The site on this Roadblock/LAMTOR2 domain-containing protein, from an unclassified Amoebophrya, poses a problem of fitting nonpolar surfaces together inside a polar rim. A helix bearing aliphatic and aromatic side chains lies beside largely hydrophobic strands, with acidic and amide groups around the edges. A binder has to cover this uneven surface without crowding it or stranding polar groups away from water.

Target sequence (possibly one domain of the protein): MAGGQTSDVESILKAYQTEYPTVIGYVLMNADGIPCKWDADHVSYDRAVMVSALMMDYVQNCKKSLRELIPGPESELQNVRLRTTDGVELVAISANEYTLVTMQNCTGMPWDFGEQEGGGGGAAPAEGGGS

The starting design is an 84-residue minibinder with three helices, the first of which makes most of its contacts.

Starting sequence: NREERDERDEEREEREEKKLMIPIYKFLITLLIDSNPDENREEREELKELSEKAANAGDDVEALEEVIEELKELLEELIEARRR

A model of the two together, with the target as the first chain:
């Protein structure tokens, strides 16, 4: 494809994670809910599959519900945001037959790569800032 | 004919690569917009317009390329504004 100056979608997300460390993982999936790219350093394949299947189903249900609640072309689903009590936010954005799901640590505190800490270290063993 | 199949596969891969870039740029732009939502209202409207343009592009490689370039420009604008 001409215009391949940003030829590696994983490179874009990795560069962004370096600039904004609150993004702690991502999964890209196709229209069937099958992961095609994911943040392998932080997200296992089994987790990527689970995230893809569950979030695709949720996004499709949100699209159906939105069309029934607010019919019309101006009320198309733009994104879905889920936030846990641990301060982890999942954002799903679909475009052009692909869906990106990102996982962000929204506790307001930076953390290192390595393991996910939902809620600022309250639940997991004290691995403290591992990367 | 293997050579003809290779060319079709390359065209398909290039098209799919462009499609994959759309949700990534939309995600990055959304993060920056939401970090300062009162000041980024115009950018939110621009993202909405570009999202519709991307959906309308379908499999049109040139249209996809145009939308991607516009998304990159919006992202760069938001990054520069944040650095000030």
């Amino acid at each position: 494809m001409a215009g391949g100056q940003t030829s590696d979608v994983e490179s874009i997300l990795k560069a962004y994670q370096t600039e904004y460390p609150t993004v702690i993982g991502y999964v890209l999936m196709n229209a069937d809910g099958i992961p095609c790219k994911w943040d392998a350093d932080h997200v296992s394949y089994d987790r990527a599959v689970m995230v893809s299947a569950l979030m695709m189903d949720y996004v499709q249900n949100c699209k159906k519900s939105l069309r029934e609640l607010i019919p019309g072309p101006e009320s198309e689903l733009q994104n879905v945001r889920l936030r846990t009590t641990d301060g982890v936010e999942l954002v799903a954005i679909s475009a052009n037959e692909y869906t990106l799901v990102t996982m962000q640590n929204c506790t307001g505190m930076p953390w290192d790569f390595g393991e996910q800490e939902g809620g600022g270290g309250g639940a997991a063993p004290a691995e403290g800032g591992g990367s | 004919n293997r050579e003809e199949r290779d060319e079709r596969d390359e065209e398909r891969e290039e098209r799919e690569e462009k499609k994959l870039m759309i949700p990534i740029y939309k995600f990055l732009i959304t993060l920056l917009i939401d970090s300062n939502p009162d000041e980024n209202r115009e950018e939110r409207e621009e993202l909405k317009e570009l999202s519709e343009k991307a959906a309308n592009a379908g499999d049109d490689v040139e249209a996809l390329e145009e939308v991607i370039e516009e998304l990159k420009e919006l992202l760069e604008e938001l990054i520069e504004a944040r650095r000030r």

All structures and effects on binding described here are computed predictions, not laboratory measurements. Mutations are always in the binder, and each mutant is compared with the working design, the best one up to that point.

## P23T

With P23T, the modelled interaction gets stronger. Pro23, in the binder's first helix, rests against target Ala95, whereas threonine meets Tyr98 in a shifted pose. Binder Met21 gains target Ile12, and binder Phe27 gains Ser94 and Ala95. The binder gives up Glu16's hydrogen bond to target Tyr98 and Lys19's salt bridge to Glu97. Threonine restores the backbone NH that proline lacks, which may help the helix settle into closer nonpolar contact. P23T enters the working design.

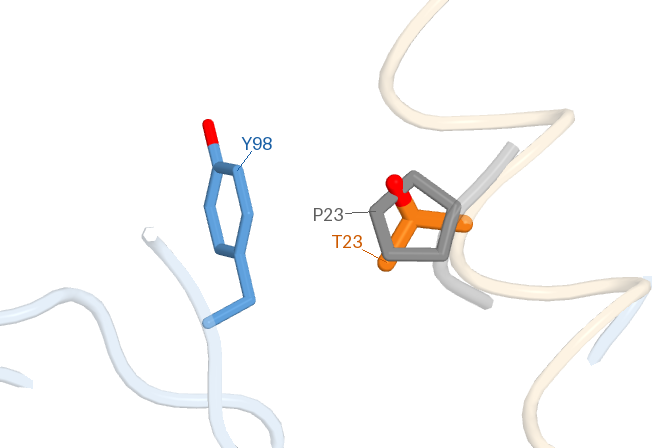
P23T beside target Tyr98, with the old binder laid onto the new pose, the old side chain gray, the new one orange and target residues blue. Each close-up shows one of several predicted models, with close polar atoms joined by dashes; the text goes by what most predictions agree on, which may be fewer bonds.

## V61I

V61I leaves predicted binding essentially unchanged. Neither valine nor isoleucine at this position in the third helix makes lasting contact with the target, so the added carbon has nothing there to cover. Val61 stays.

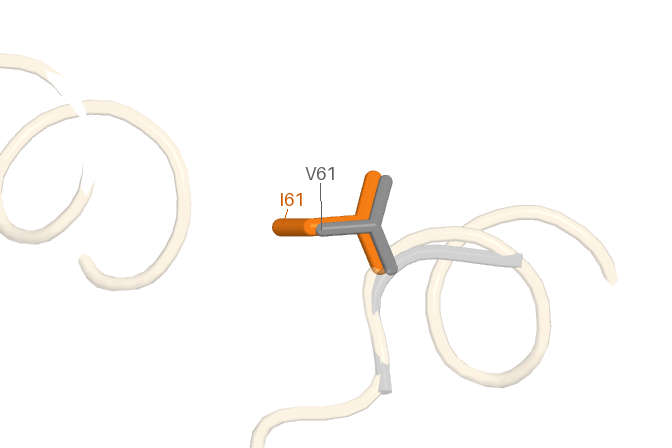
V61I, with no target residue near enough to be drawn.

## F27I+D34L+I79V+R82Q

F27I+D34L+I79V+R82Q is predicted to impair binding severely. Binder Phe27 spreads over target Ile93, Ser94, Ala95, Tyr98, Thr99 and Leu100, while isoleucine keeps only Ile93, Ala95 and Leu100. Leucine at 34 cannot make the aspartate's hydrogen bond to target Asn79, and binder positions 79 and 82 both lose touch with target Tyr20. Reduced coverage of the strands is a plausible cause, but this mutant cannot separate the four changes. None is kept.

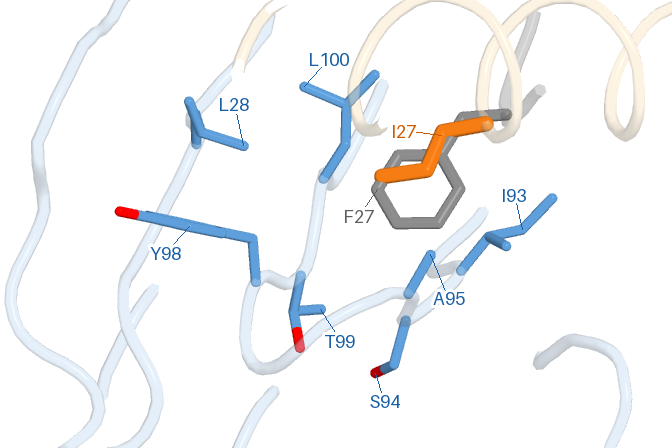
F27I among target Leu28, Ile93, Ser94, Ala95, Tyr98, Thr99 and Leu100.

## L31A

The modelled interaction gets much weaker with L31A. Binder Leu31 reaches from the first helix to Val91 on a target strand, and with alanine the binder has no reliably predicted placement. A methyl group probably cannot span that distance, leaving a gap in the hydrophobic interface. Leu31 is retained.

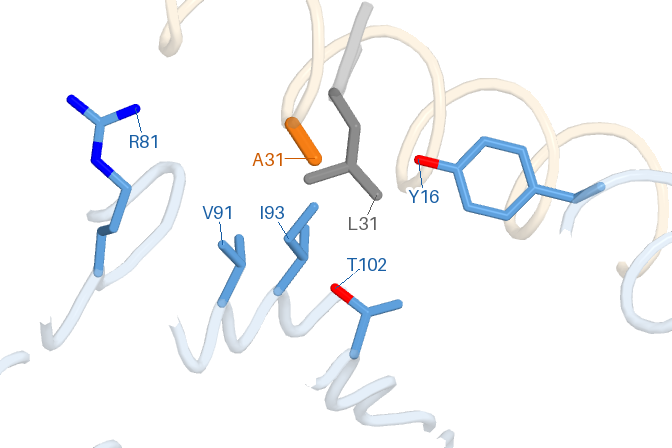
L31A near target Tyr16, Arg81, Val91, Ile93 and Thr102.

## K18R+L20I+M21H+R83H

For K18R+L20I+M21H+R83H, the prediction is weaker binding. Binder position 18 stays clear of the target, and Ile20 keeps the leucine's partners, target Val9, Leu28 and Tyr98. Histidine at 21 trades target Ile12 for Asp8 and Val9, while histidine at 83 loses the arginine's salt bridge to target Glu19. The pose also shifts, pulling binder Phe27 off Ser94, Ala95 and Tyr98. Any of these losses could contribute, and the mutant is dropped.

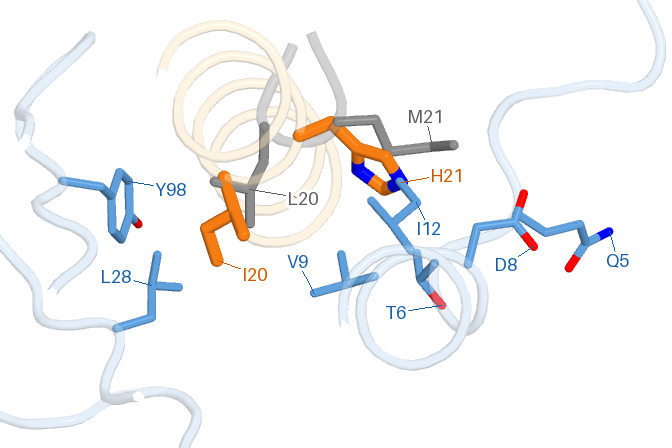
L20I and M21H with target Asp8, Val9, Ile12, Leu28 and Tyr98.

## E17D+K18P+Y25F+R82V

E17D+K18P+Y25F+R82V weakens the modelled interaction. Binder Glu17 grazes the target from Thr6 to Val9, and the shorter aspartate loses this contact. Phe25 meets target Ile12 as the tyrosine does, and Val82 lies against target Tyr20. Pro18 touches no target residue but could distort the first helix. That might explain why binder Leu20 leaves target Leu28 and binder Asp34 loses its hydrogen bond, though the cause is not isolated. The working design stands.

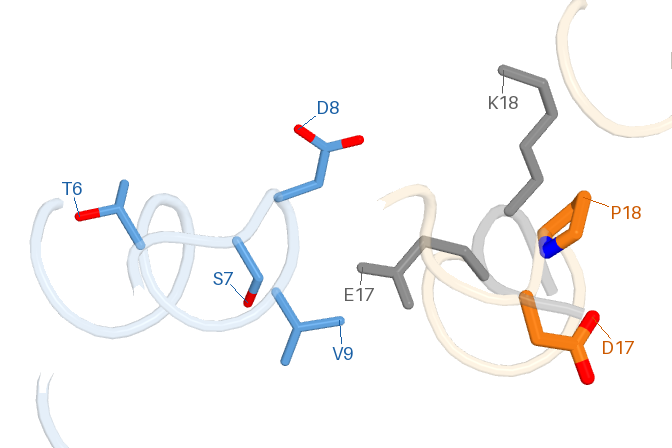
E17D and K18P beside target Thr6, Ser7, Asp8 and Val9.

## L20F

L20F makes the modelled interaction far weaker. Binder Leu20 sits among target Val9, Leu28 and Tyr98, where helix and strands come together. With phenylalanine, the model finds no convincing arrangement for the complex. The ring is just as nonpolar but larger and rigid, which suggests that it does not fit the space. Leucine stays.

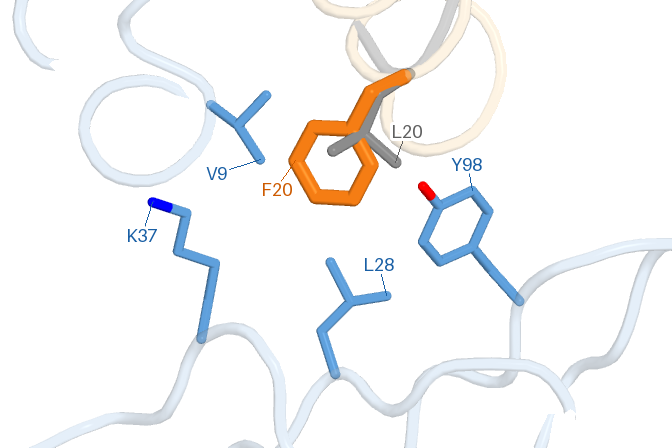
L20F laid onto the earlier design's pose, near target Val9, Leu28, Lys37 and Tyr98.

## E17K

E17K is predicted to impair binding. Binder Glu17 lightly contacts target Thr6 through Val9, while lysine only brushes Asp8. A positive charge near that aspartate might look attractive, but no salt bridge forms. These residues lie at the start of a target helix, where exposed backbone NH groups and the helix dipole probably suit a carboxylate better. Glu17 remains.

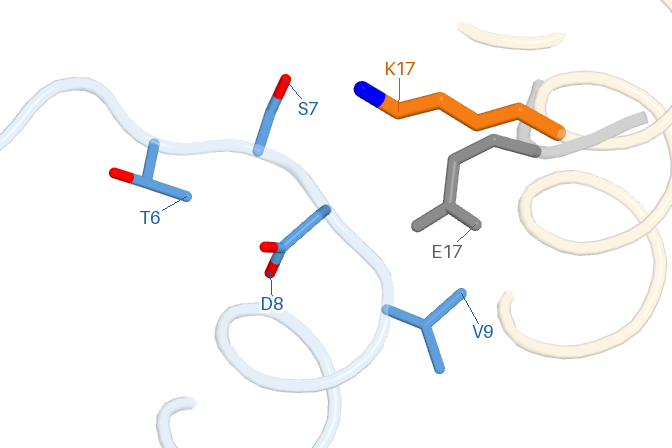
E17K next to target Thr6, Ser7, Asp8 and Val9.

## M21F

With M21F, predicted binding falls sharply. Binder Met21 lies against Ile12 on the target helix, and the phenylalanine mutant yields no dependable complex. Methionine's slim, flexible chain can presumably follow this surface in a way that a ring cannot. The working design keeps Met21.

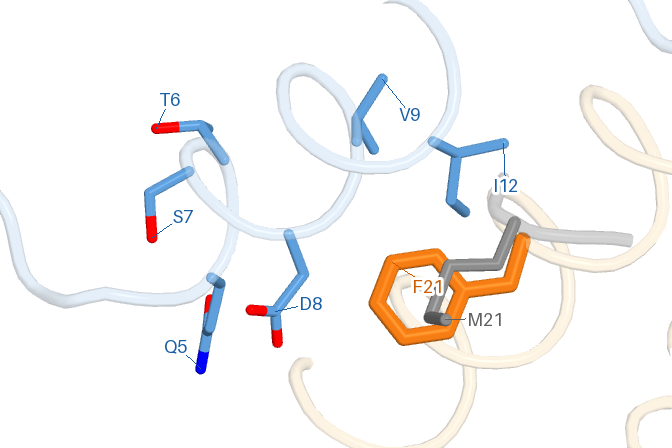
M21F beside target Gln5, Thr6, Ser7, Asp8, Val9 and Ile12.

## L32M+L78I+I79H+R82Y

The modelled interaction gets weaker under L32M+L78I+I79H+R82Y. Binder Met32 still meets target Tyr16 and Tyr20, and binder His79 still meets Glu19 and Tyr20. In the third helix, Ile78 now skims target Tyr20, and Tyr82 lies more firmly against it than arginine does. Since contacts are kept or added, they do not explain the decline. These mutations are set aside.

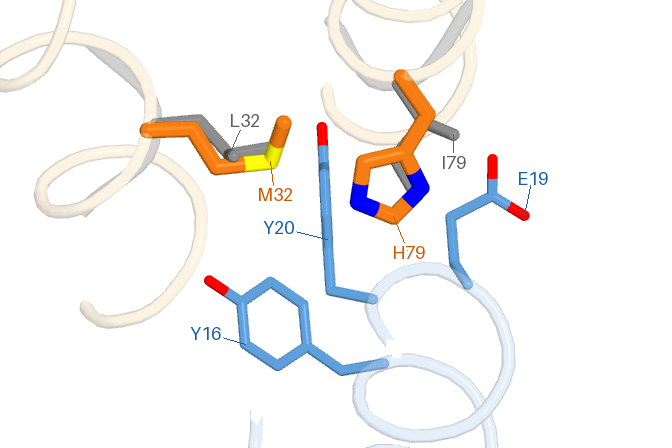
I79H and L32M around target Tyr16, Glu19 and Tyr20.

## I24L

I24L has no clear effect on predicted binding. Binder Ile24 contacts target Ile12, Leu13 and Leu28, and leucine keeps Ile12 and Leu13 while exchanging Leu28 for Val9. One aliphatic contact replaces another, so this patch seems tolerant of where the side chain branches. Ile24 stays in the working design.

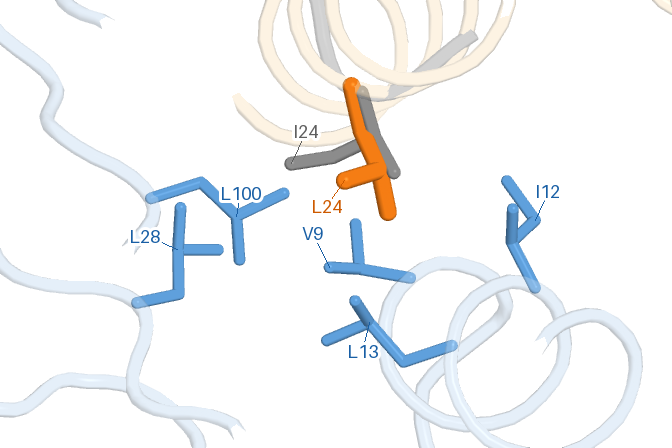
I24L among target Val9, Ile12, Leu13, Leu28 and Leu100.

## L20A

L20A is predicted to impair binding greatly. It cuts back the binder leucine that joins target Val9, Leu28 and Tyr98, and the resulting complex cannot be placed with confidence. Alanine probably leaves the space unfilled. Together with L20F, this points to a narrow preference in size, and Leu20 is kept.

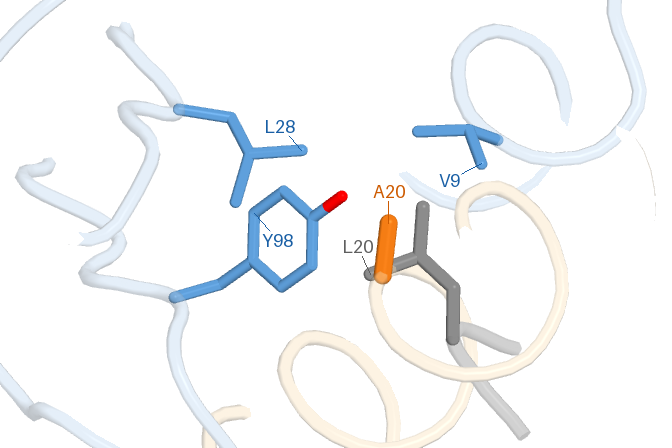
L20A facing target Val9, Leu28 and Tyr98.

## L28I+L31I+D34R+R83Y

L28I+L31I+D34R+R83Y gives a much weaker modelled interaction. Binder Ile28 preserves the contact with target Tyr16, but Ile31 meets Ile93 in place of Val91. Arginine at 34 loses the hydrogen bond to target Asn79, and tyrosine at 83 replaces the salt bridge to Glu19 with a glancing contact. Altered nonpolar fit and lost polar pairings may both matter, and the set is not adopted.

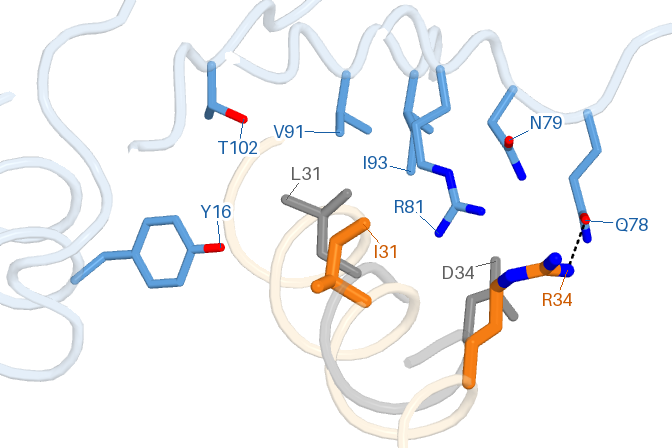
L31I and D34R near target Gln78, Asn79, Arg81, Val91 and Ile93.

## E10R+F27M+L28V+E43Q

Predicted binding holds about level with E10R+F27M+L28V+E43Q. Binder positions 10 and 43 stay away from the target. Met27 keeps target Ile93, Ser94, Ala95 and Leu100 but misses Tyr98 and Thr99, and binder Val28 still reaches Tyr16. Elsewhere, binder Arg82 gains a salt bridge to target Glu19 and a hydrogen bond to Tyr20. Gains and losses may cancel, but a ring at 27 appears dispensable. The working design is unchanged.

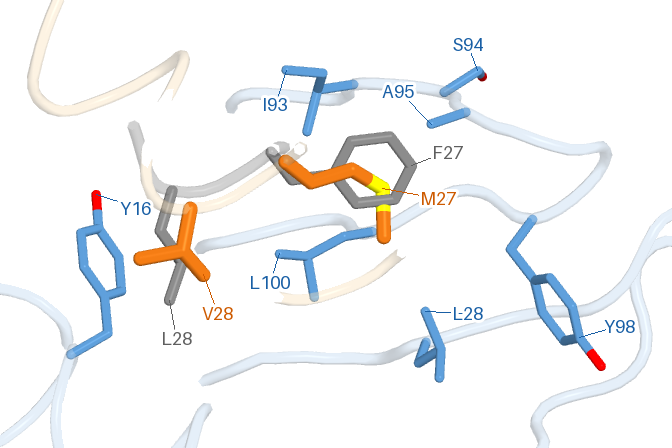
F27M and L28V with target Tyr16, Ile93, Ser94, Ala95, Tyr98 and Leu100.

## I24V+F27M+L28I+I79V

I24V+F27M+L28I+I79V is predicted to improve binding. Each new side chain keeps its predecessor's target partners: Val24 has Ile12, Leu13 and Leu28, Ile28 has Tyr16, and Val79 has Glu19 and Tyr20. Binder Met27 here covers the phenylalanine's whole patch, including Tyr98 and Thr99, and binder Thr23 adds target Ala95. Slightly less bulk may let the helices seat more comfortably, although no single mutation can be credited. All four join the working design.

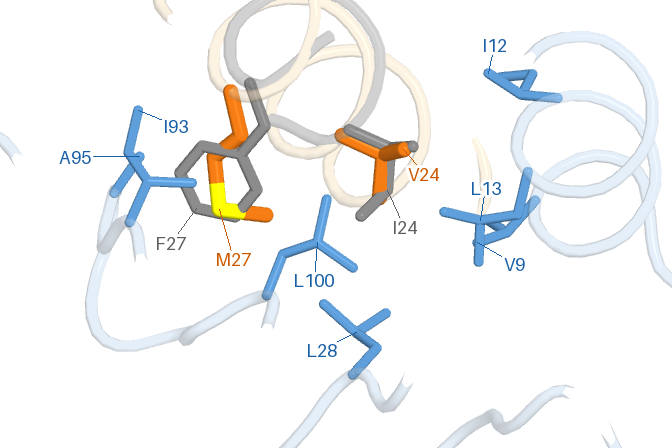
F27M and I24V among target Val9, Ile12, Leu13, Leu28, Ile93, Ala95 and Leu100.

## L75F

The modelled interaction gets stronger with L75F. Leu75, in the binder's third helix, makes no persistent contact with the target, but phenylalanine reaches Ala15 and Tyr16. The small alanine probably leaves room for a ring to lie against the target helix, so the added bulk covers new surface. Phe75 is carried forward.

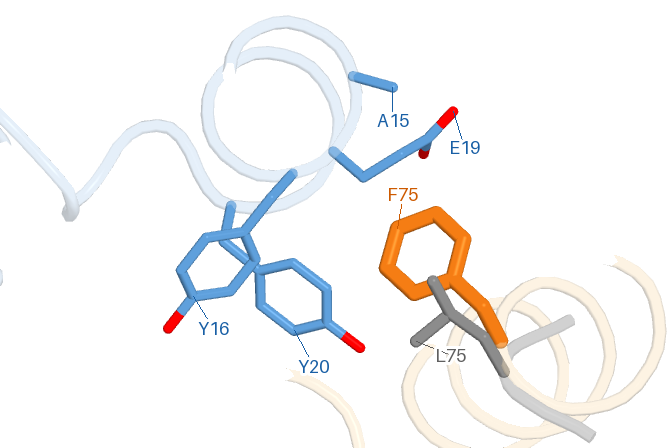
L75F beside target Ala15, Tyr16, Glu19 and Tyr20.

## L32I

L32I makes little difference to predicted binding. Binder Leu32 contacts target Tyr20, and isoleucine contacts Tyr16 as well. Either isomer seems to offer these rings an adequate nonpolar surface, and the extra contact brings no evident benefit. Leu32 stays.

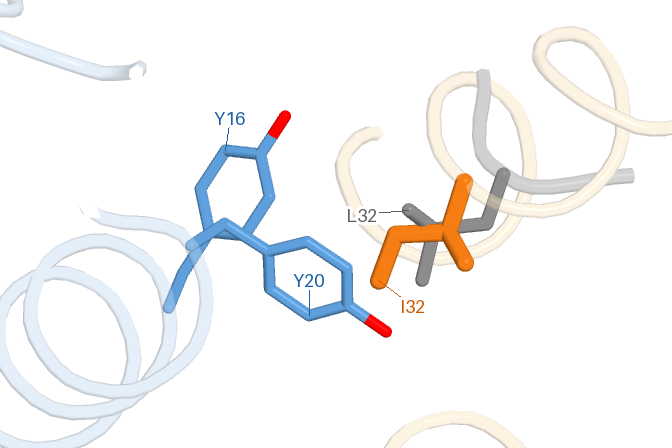
L32I against target Tyr16 and Tyr20.

## M27I

M27I weakens the modelled interaction considerably. Isoleucine keeps target Ser94, Ala95 and Leu100 but loses Ile93, Tyr98 and Thr99, and binder Val79 slips off target Tyr20. Phenylalanine and methionine both extend farther from the backbone, so the shorter, beta-branched isoleucine probably lacks the reach that these strands need. This also makes F27I a likely contributor to the earlier combined mutant's decline. Met27 is retained.

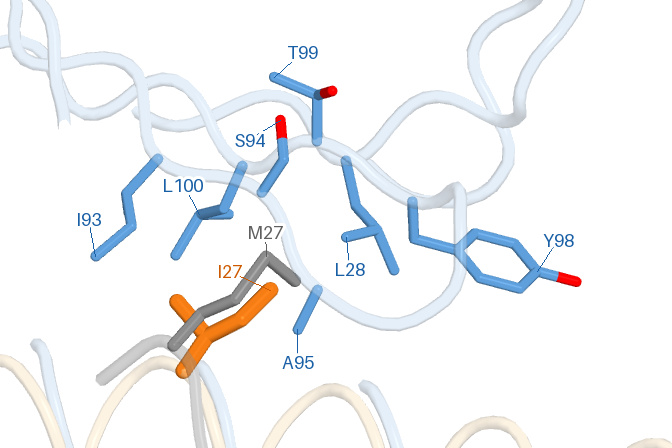
M27I among target Leu28, Ile93, Ser94, Ala95, Tyr98, Thr99 and Leu100.

## M21H

For M21H, the model predicts far weaker binding. Binder Met21 now spans target Asp8, Val9 and Ile12, while histidine keeps only Ile12. New contacts from binder Val24 to target Val9, and from binder Ile28 to Ile12 and Leu13, do not compensate. Both the polar histidine and the nonpolar phenylalanine fare badly here, which suggests that ring shape is the shared problem. Methionine stays.

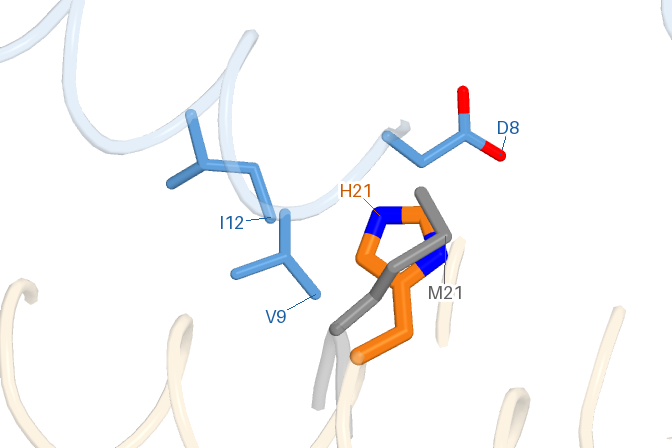
M21H next to target Asp8, Val9 and Ile12.

## The resulting design

The best design overall is P23T+I24V+F27M+L28I+L75F+I79V. It is predicted to bind far better than the starting design, with a confidently modelled interface.

Final sequence: NREERDERDEEREEREEKKLMITVYKMIITLLIDSNPDENREEREELKELSEKAANAGDDVEALEEVIEELKELFEELVEARRR

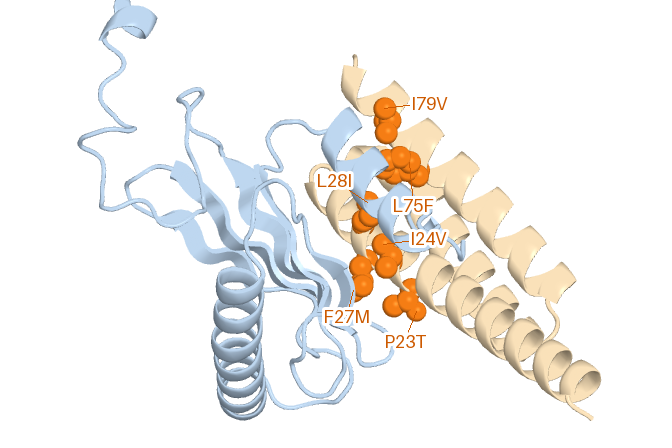
The final complex, with the target pale blue, the binder pale orange and side chains that differ from the start as orange spheres.

## What this target favors

The predictions favor a nonpolar stripe along the binder's first helix, with closely matched shapes at positions 20, 21, 27 and 31. Leucine suits position 20, among target Val9, Leu28 and Tyr98, and position 31, against Val91 and Ile93. Flexible methionine suits position 21, over target Ile12. Position 27 needs the reach of methionine or phenylalanine to cover the strands from Ile93 to Leu100. Binder positions 24, 28 and 32 appear more forgiving of aliphatic exchanges, and threonine is preferred to proline at 23, where it finally hydrogen-bonds to target Asn96.

On the third helix, the predictions favor phenylalanine at 75 against target Ala15 and Tyr16. At the rim, they favor binder Glu17, which in the final model hydrogen-bonds to the backbone of target Asp8 and Val9 despite the like charge nearby. Binder Asp34, ending beside target Gln78, and binder Arg83, paired with Glu19, also look worth keeping, though they are only ever changed in combination with other residues.

The substitutions to avoid, by these predictions, are alanine at 20 or 31, phenylalanine at 20, either tested ring at 21, isoleucine at 27 and lysine at 17. Added bulk looks useful where it reaches uncovered target surface, and risky where a side chain already fits.